The target is a type II toxin-antitoxin system HicB family antitoxin from Alphaproteobacteria.

Target sequence: MKRYRGFVPDIWWEEDDAAFHGRVSNVSDMIHFSAGSMTELQNAFEDSVDDYLEFCAEKGIEPKKPYSGRLALRLDPEVHAMADEAAKRTGRSLNQWIMDTVSEAASAENDRRRIRIRNR

Starting nanobody, numbered sequentially along the chain: QVQLQESGGGVVGPGGSLRLACAFSGRTSIIQAIAWFRQTPGEERDFVAAIKWFSGKTSYGDFVEGRFTITRDNAKNTVNLQMNFLKPEDTADYYCAARPGVFSPERIFYWGQGTQVTVSS

The predicted pose of the binder on its target:
Amino acid sequence: MKRYRGFVPDIWWEEDDAAFHGRVSNVSDMIHFSAGSMTELQNAFEDSVDDYLEFCAEKGIEPKKPYSGRLALRLDPEVHAMADEAAKRTGRSLNQWIMDTVSEAASAENDRRRIRIRNR
Amino acid sequence: QVQLQESGGGVVGPGGSLRLACAFSGRTSIIQAIAWFRQTPGEERDFVAAIKWFSGKTSYGDFVEGRFTITRDNAKNTVNLQMNFLKPEDTADYYCAARPGVFSPERIFYWGQGTQVTVSS
């Protein structure tokens, strides 16, 4: 399926519903869609993104940005070298090593934030 | 954006039948399910019936007791509620509702304007 307005679809066949289902994978908000065929699924995806954006505008809510997964990164040369060596040591590309490391750190931070919100 | 319009309400005697229709327009591809609710003045809306858009799986409120049937007309973008053996307790405003795939507590359904059903002798 094609991206739409920066939103990325993740799709599957749902046996219980006998239909194609999908969700937007690159925002935190819940945007689901479904259809009886792949052609209809693309239309349902695009219409659900449009509905989400129109709903946000109507309520004065800032829509979540669809993340591209691309960013420019500047590292100190020493940090760059250490990361590259760690990636090689584990059989990963630098990009893969950075992605895994950032994913772990972000997950740990989200867990700490949830605990603090509950304790407040 | 989905617009819904109910029709088929009216006045009928006890034991009578009515057929309500709900027509959809706008961005109908976002619809996951269609439901009927009813409301009497001063009370919250009561669930009557629902149909899943693709599977056609149906569910009913307990008070229906097999008297109502929800169906989808694939050709006309409509959902119908056949109401049989009507009782005075069924007197209410009946609302059609569409559940989209975008979840938000601020909007769970798109709502129609309602159609009045009155069951009186």

All structures and changes in binding described here are computed, not measured.

## Mutant 1

The binder receives Ser29Asp, Phe54Trp and Gly101Ala. Its Ser29 touches target Ala44 and hydrogen-bonds to Asp47, Phe54 covers target Ala19, Ser34, Ala35 and Gly36, and Gly101 pairs backbone to backbone with target His32. The prediction: a worse binder. No reliable pose emerges, although repulsion between the new aspartate and target Asp47 is one possible cause. The starting nanobody remains the working design.

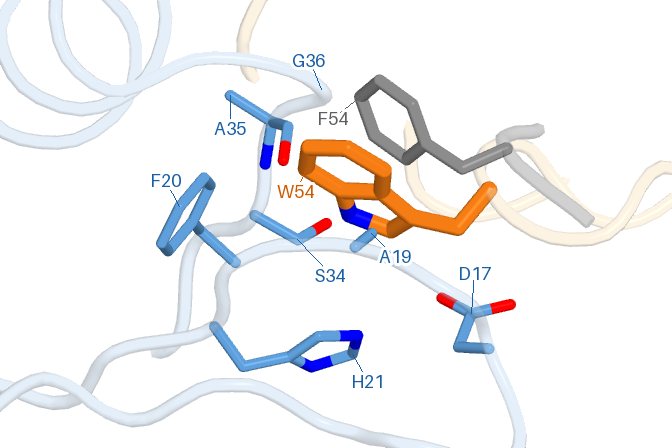
Phe54Trp, laid onto the earlier pose near target Ala19, Ser34 and Gly36, with the old side chain gray, the new one orange and target residues blue. Only one of the repeated predictions is pictured each time, with dashes for its possible hydrogen bonds; the text counts only contacts that most of the models share.

## Mutant 2

Gly101Asn alone alters the residue paired with target His32. Introduced into the working design, it produces a predicted loss in binding and is dropped. The mutant cannot be placed with confidence. Asparagine may be too bulky where the two backbones meet.

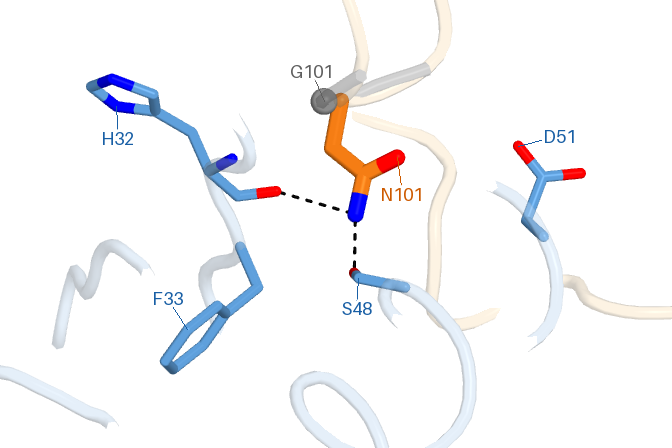
Gly101Asn beside target His32, Phe33, Ser48 and Asp51.

## Mutant 3

Ser55Pro replaces a CDR2 serine that hydrogen-bonds to target Asp17 through both backbone and side chain. The replacement is expected to leave the nanobody far better able to bind, and it enters the working design.

Proline gives up those hydrogen bonds but still rests against Asp17, which now forms a salt bridge with binder Lys52. Because its ring restricts the backbone, proline may hold the loop in a shape suited to binding.

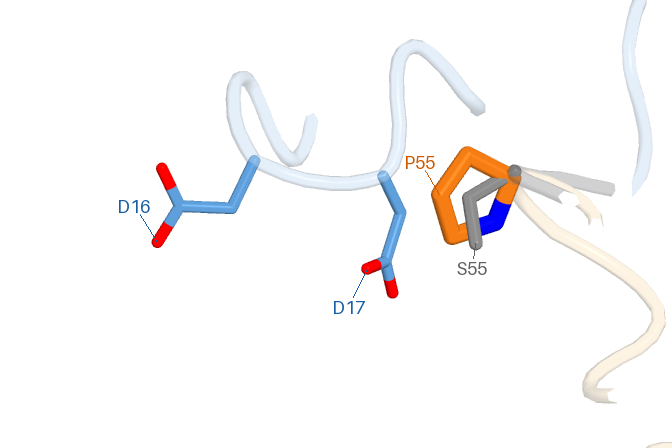
Ser55Pro beside target Asp16 and Asp17.

## Mutant 4

Gly101Pro, Val102Tyr, Phe103Ile and Ser104Ile rewrite part of CDR3. Gly101 and Phe103 pair with the backbones of target His32 and Met30, Val102 touches target Ile31 and Tyr52, and Ser104 meets target Phe55. In this mutant, the modelled bond with the target is stronger, and all four replacements are carried forward.

The backbone pairing survives, Pro101 adds contact with target Ser48, and Ile104 stays against Phe55. Tyr102 hydrogen-bonds to target Asp51 and lies against Tyr52 and Phe55. Binder Arg27 moves a salt bridge from target Asp47 to Asp51, while binder Gln32 gains a hydrogen bond to the target His32 backbone. Tyrosine seems well matched to this acidic and aromatic helix face, but its contribution is not isolated.

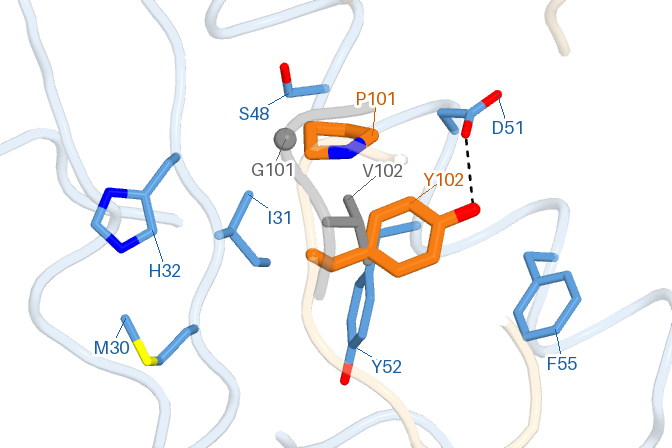
Val102Tyr and Gly101Pro among target His32, Ser48, Asp51, Tyr52 and Phe55.

## Mutant 5

Gln32Glu, Phe54Leu and Pro101Gly alter residues that meet, respectively, the target's His32 backbone, the patch around Ala35, and Ser48. The computed result: a worse binder, which is set aside.

Glu32 hydrogen-bonds to target His32 and Ser34, but Leu54 falls short of Gly36, Gly101 loses Ser48, and binder Tyr102 leaves target Phe55. The lost packing probably outweighs the new polar contacts.

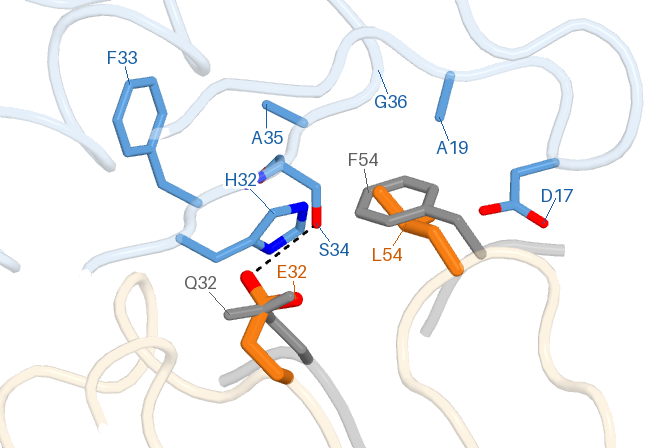
Phe54Leu and Gln32Glu near target Ala19, His32, Ser34 and Gly36.

## Mutant 6

Phe54Leu and Pro101Gly now accompany Lys57Ser, which replaces a lysine with no lasting target contact. Introduced into the working design, they produce a predicted loss in binding.

Contacts with target Gly36 and Ser48 disappear again, binder Gln32 loses its hydrogen bond, and Ser57 finds no partner. Leucine may cover this patch of small residues less well than a flat ring does.

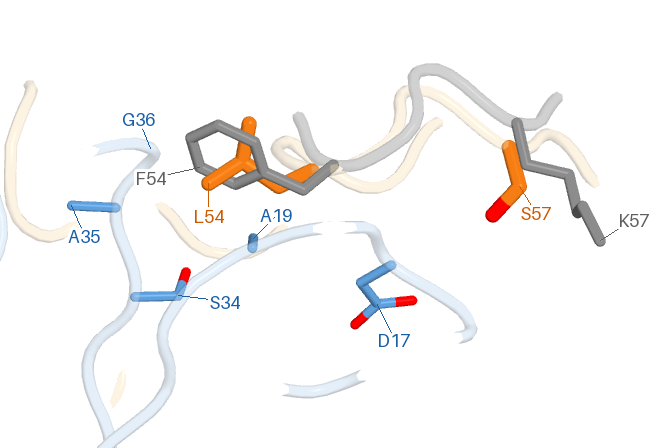
Phe54Leu and Lys57Ser with target Asp17, Ala19 and Gly36.

## Mutant 7

Phe54Leu and Pro101Gly are joined by Tyr102Ile, at the residue touching target Asp51, Tyr52 and Phe55. The combination is expected to leave the nanobody far less able to bind.

Ile102 touches target Ile31 and Tyr52, as valine does, but neither bonds to Asp51 nor reaches Phe55. Since mutants 5 and 6 share the other replacements and lose less, tyrosine probably matters here.

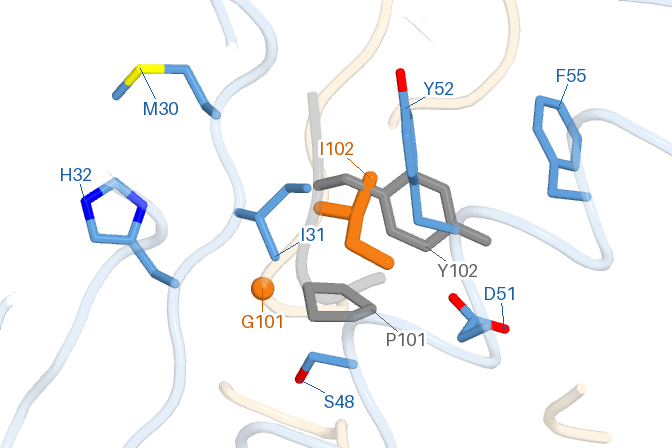
Tyr102Ile and Pro101Gly near target Ile31, Ser48, Asp51 and Tyr52.

## Mutant 8

The replacements are Ile30Phe, Lys52Thr, Arg99Tyr and Tyr110Phe. Binder Ile30 sits against target Asp47, Ser48 and Asp51, Lys52 pairs with target Asp17, Tyr110 hydrogen-bonds to target Asp51, and Arg99 has no regular partner. The mutant's modelled bond with the target is far weaker than the working design's.

Its pose is uncertain. Threonine lacks lysine's charge and phenylalanine lacks tyrosine's hydroxyl, so the target's aspartates plausibly lose partners.

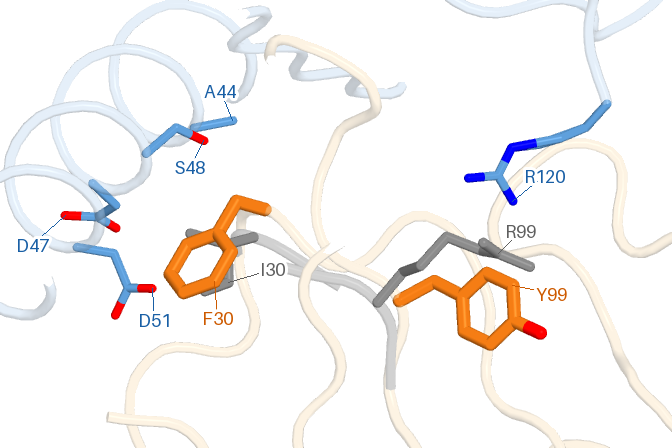
Ile30Phe and Arg99Tyr, laid onto the earlier pose, with target Asp47, Ser48 and Asp51.

## Mutant 9

This mutant combines Phe54Ile, Arg99Ser, Tyr102Trp and Arg107Leu. Binder Tyr102 and Arg107 both touch target Phe55, while Phe54 covers the Ala35 patch. The prediction: a far worse binder. No dependable structure explains the loss, though tryptophan is larger than tyrosine and has no hydroxyl to offer target Asp51.

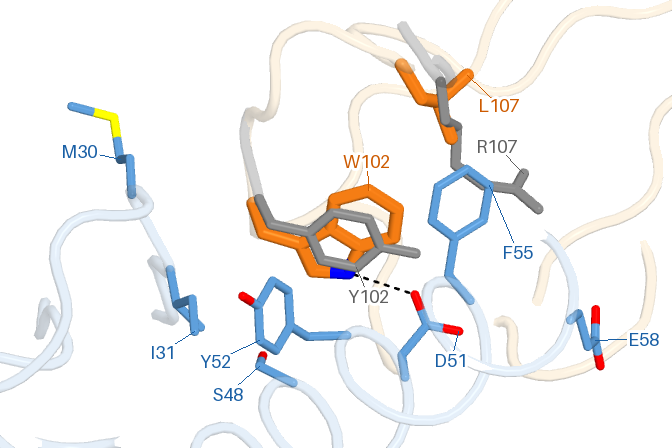
Tyr102Trp and Arg107Leu near target Asp51, Tyr52 and Phe55.

## Mutant 10

Gln32Asn, Pro55Val and Tyr102Phe alter partners of target His32, Asp17 and Asp51, respectively. Placed in the working design, they produce a computed loss in binding.

The shorter Asn32 only grazes target Ser34, and Val55 touches target Asp17 and Ala18. Phe102 keeps the ring's packing without the hydrogen bond to Asp51. Lost hydrogen bonds and a more flexible CDR2 could each contribute.

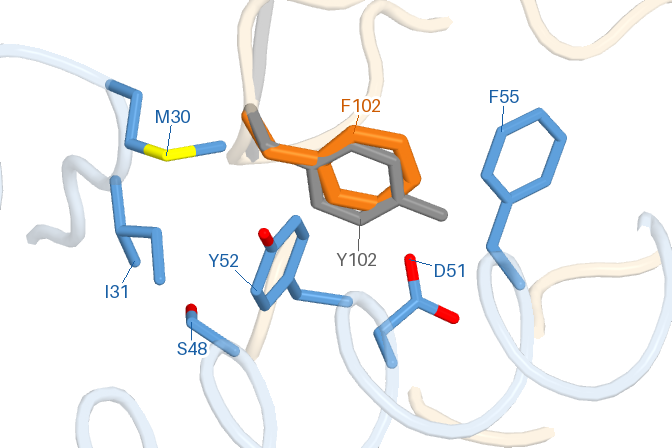
Tyr102Phe against target Asp51, Tyr52 and Phe55.

## Mutant 11

Arg27Tyr, Pro101His, Tyr102Ser and Arg107Val come together. Arg27 forms salt bridges with target Asp51 and Glu54, and the other three residues lie against the same helix. The set is expected to leave the nanobody far less able to bind.

No convincing pose is found. Removing positive charge beside an acidic helix, shrinking residue 102 and crowding position 101 are all possible causes.

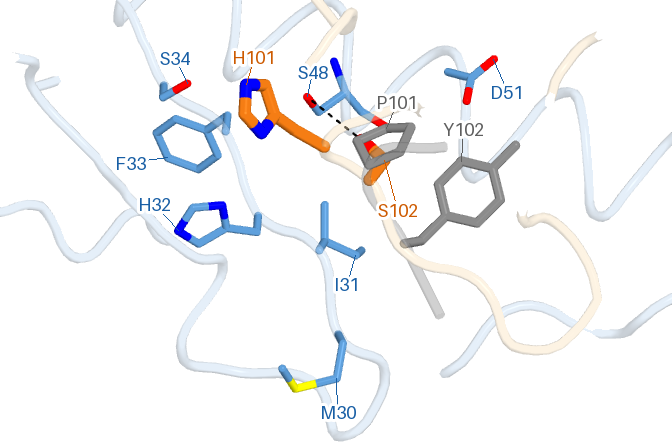
Tyr102Ser and Pro101His near target Ile31, His32, Ser48 and Asp51.

## Mutant 12

Arg27Lys, Phe54Trp and Tyr110Asp change the ring on the target's Ala35 patch and the arginine and tyrosine bonded to its Asp51. In this mutant, predicted binding is weaker than in the working design.

Lys27 keeps the salt bridge to target Glu54 but loses Asp51, Asp110 makes no stable contact, and binder Tyr102 slips off target Phe55. Trp54 covers the same residues as phenylalanine, so the changes around Asp51 seem the likelier cause.

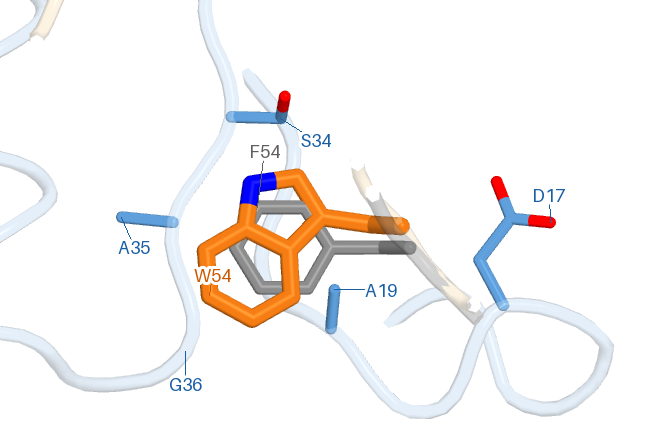
Phe54Trp over target Ala19, Ser34, Ala35 and Gly36.

## Mutant 13

Phe54Leu, Lys57Ser, Tyr102Ile and Ile104Ser are combined, the last two at residues resting on target Phe55. The computed result: a far worse binder. Its contacts cannot be assigned reliably, but smaller side chains at 54, 102 and 104 would be expected to bury less of the target.

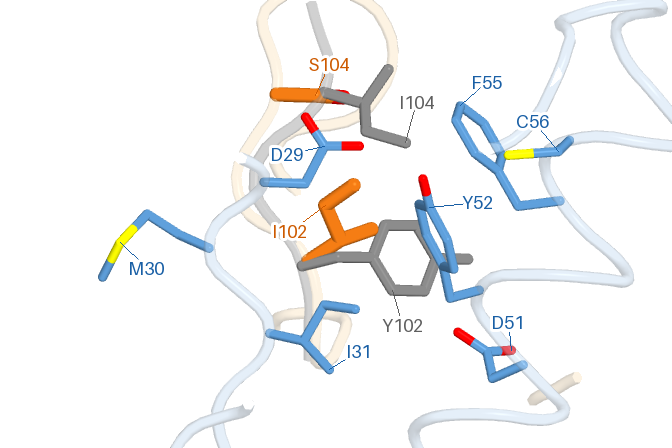
Tyr102Ile and Ile104Ser near target Ile31, Tyr52 and Phe55.

## Mutant 14

Arg27His, Pro101Leu and Arg107Leu replace partners of the target helix: Arg27 at Asp51 and Glu54, Pro101 at Ser48, and Arg107 at Phe55. Introduced into the working design, they produce a large predicted loss in binding.

The pose is unresolved. Histidine, short and mostly uncharged, probably cannot sustain the salt bridges, and leucine may crowd the paired backbones. Mutant 4 remains the working design.

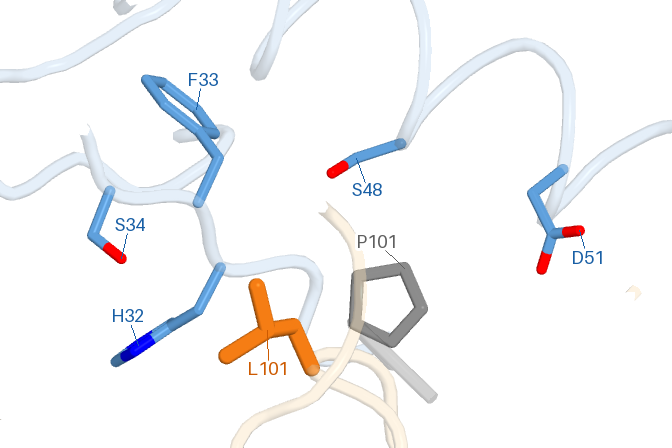
Pro101Leu beside target His32, Phe33, Ser48 and Asp51.

## Mutant 15

Gln32Glu, Pro101Gly and Arg107Pro alter residues touching target His32, Ser48 and Phe55, respectively. The modelled bond with the target is stronger than in the working design, and all three are kept.

Glu32 hydrogen-bonds to target His32 and Ser34, including the Ser34 backbone, and lies against Phe33. Gly101 preserves the backbone pairing. Pro107 has no persistent target contact, but its neighbours shift: binder Ile104 reaches target Ile61 and binder Ile108 meets Phe55, while binder Glu106 leaves both. Proline may reshape CDR3 so that hydrophobic side chains face this hydrophobic patch. Mutant 5 shares Gln32Glu and Pro101Gly, so the difference lies in gaining Pro107, retaining Phe54, or both.

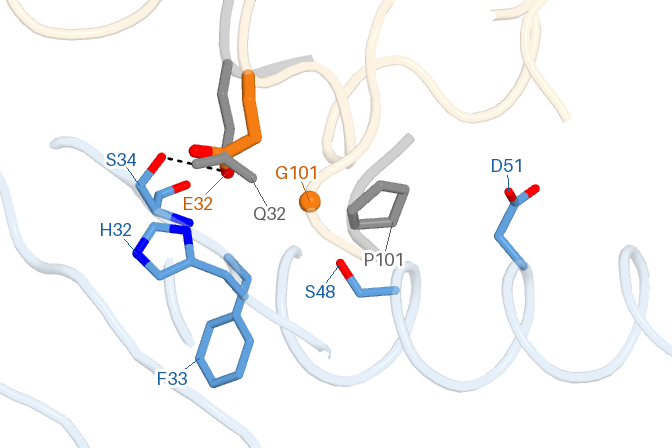
Gln32Glu and Pro101Gly beside target His32, Phe33, Ser34 and Ser48.

## The resulting design

Mutant 15 is the best design overall, predicted to bind far better than the start. It carries Gln32Glu, Ser55Pro, Val102Tyr, Phe103Ile, Ser104Ile and Arg107Pro.

Final sequence: QVQLQESGGGVVGPGGSLRLACAFSGRTSIIEAIAWFRQTPGEERDFVAAIKWFPGKTSYGDFVEGRFTITRDNAKNTVNLQMNFLKPEDTADYYCAARPGYIIPEPIFYWGQGTQVTVSS

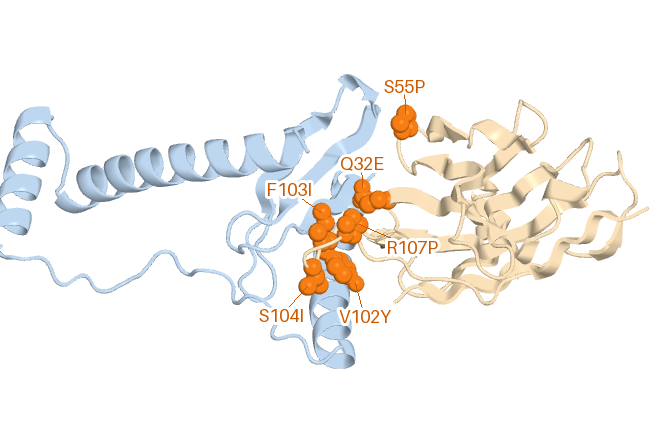
The final complex, with the target pale blue, the binder pale orange and side chains that differ from the start as orange spheres.

The predictions favor a binder that engages both a strand and a helix of this target. Along the strand, binder positions 101 and 103 pair with the backbones of target His32 and Met30, with glycine or proline accepted at 101. Glutamine or glutamate at binder position 32 adds hydrogen bonds. Nearby, an aromatic ring at 54 covers the target's Ala35 patch, and proline at 55, the only gain shown in isolation, rests on target Asp17.

Along the helix, the predictions favor Arg27, Tyr102 and Tyr110 as polar partners for target Asp51, with Ile30 packed alongside and isoleucines at 104 and 108 against target Phe55. They disfavor bulky residues at 101, aliphatic residues at 54, replacement of Tyr102, and lost positive charge or added aspartates facing the acidic helix, although most of these cautions rest on mutants with several replacements.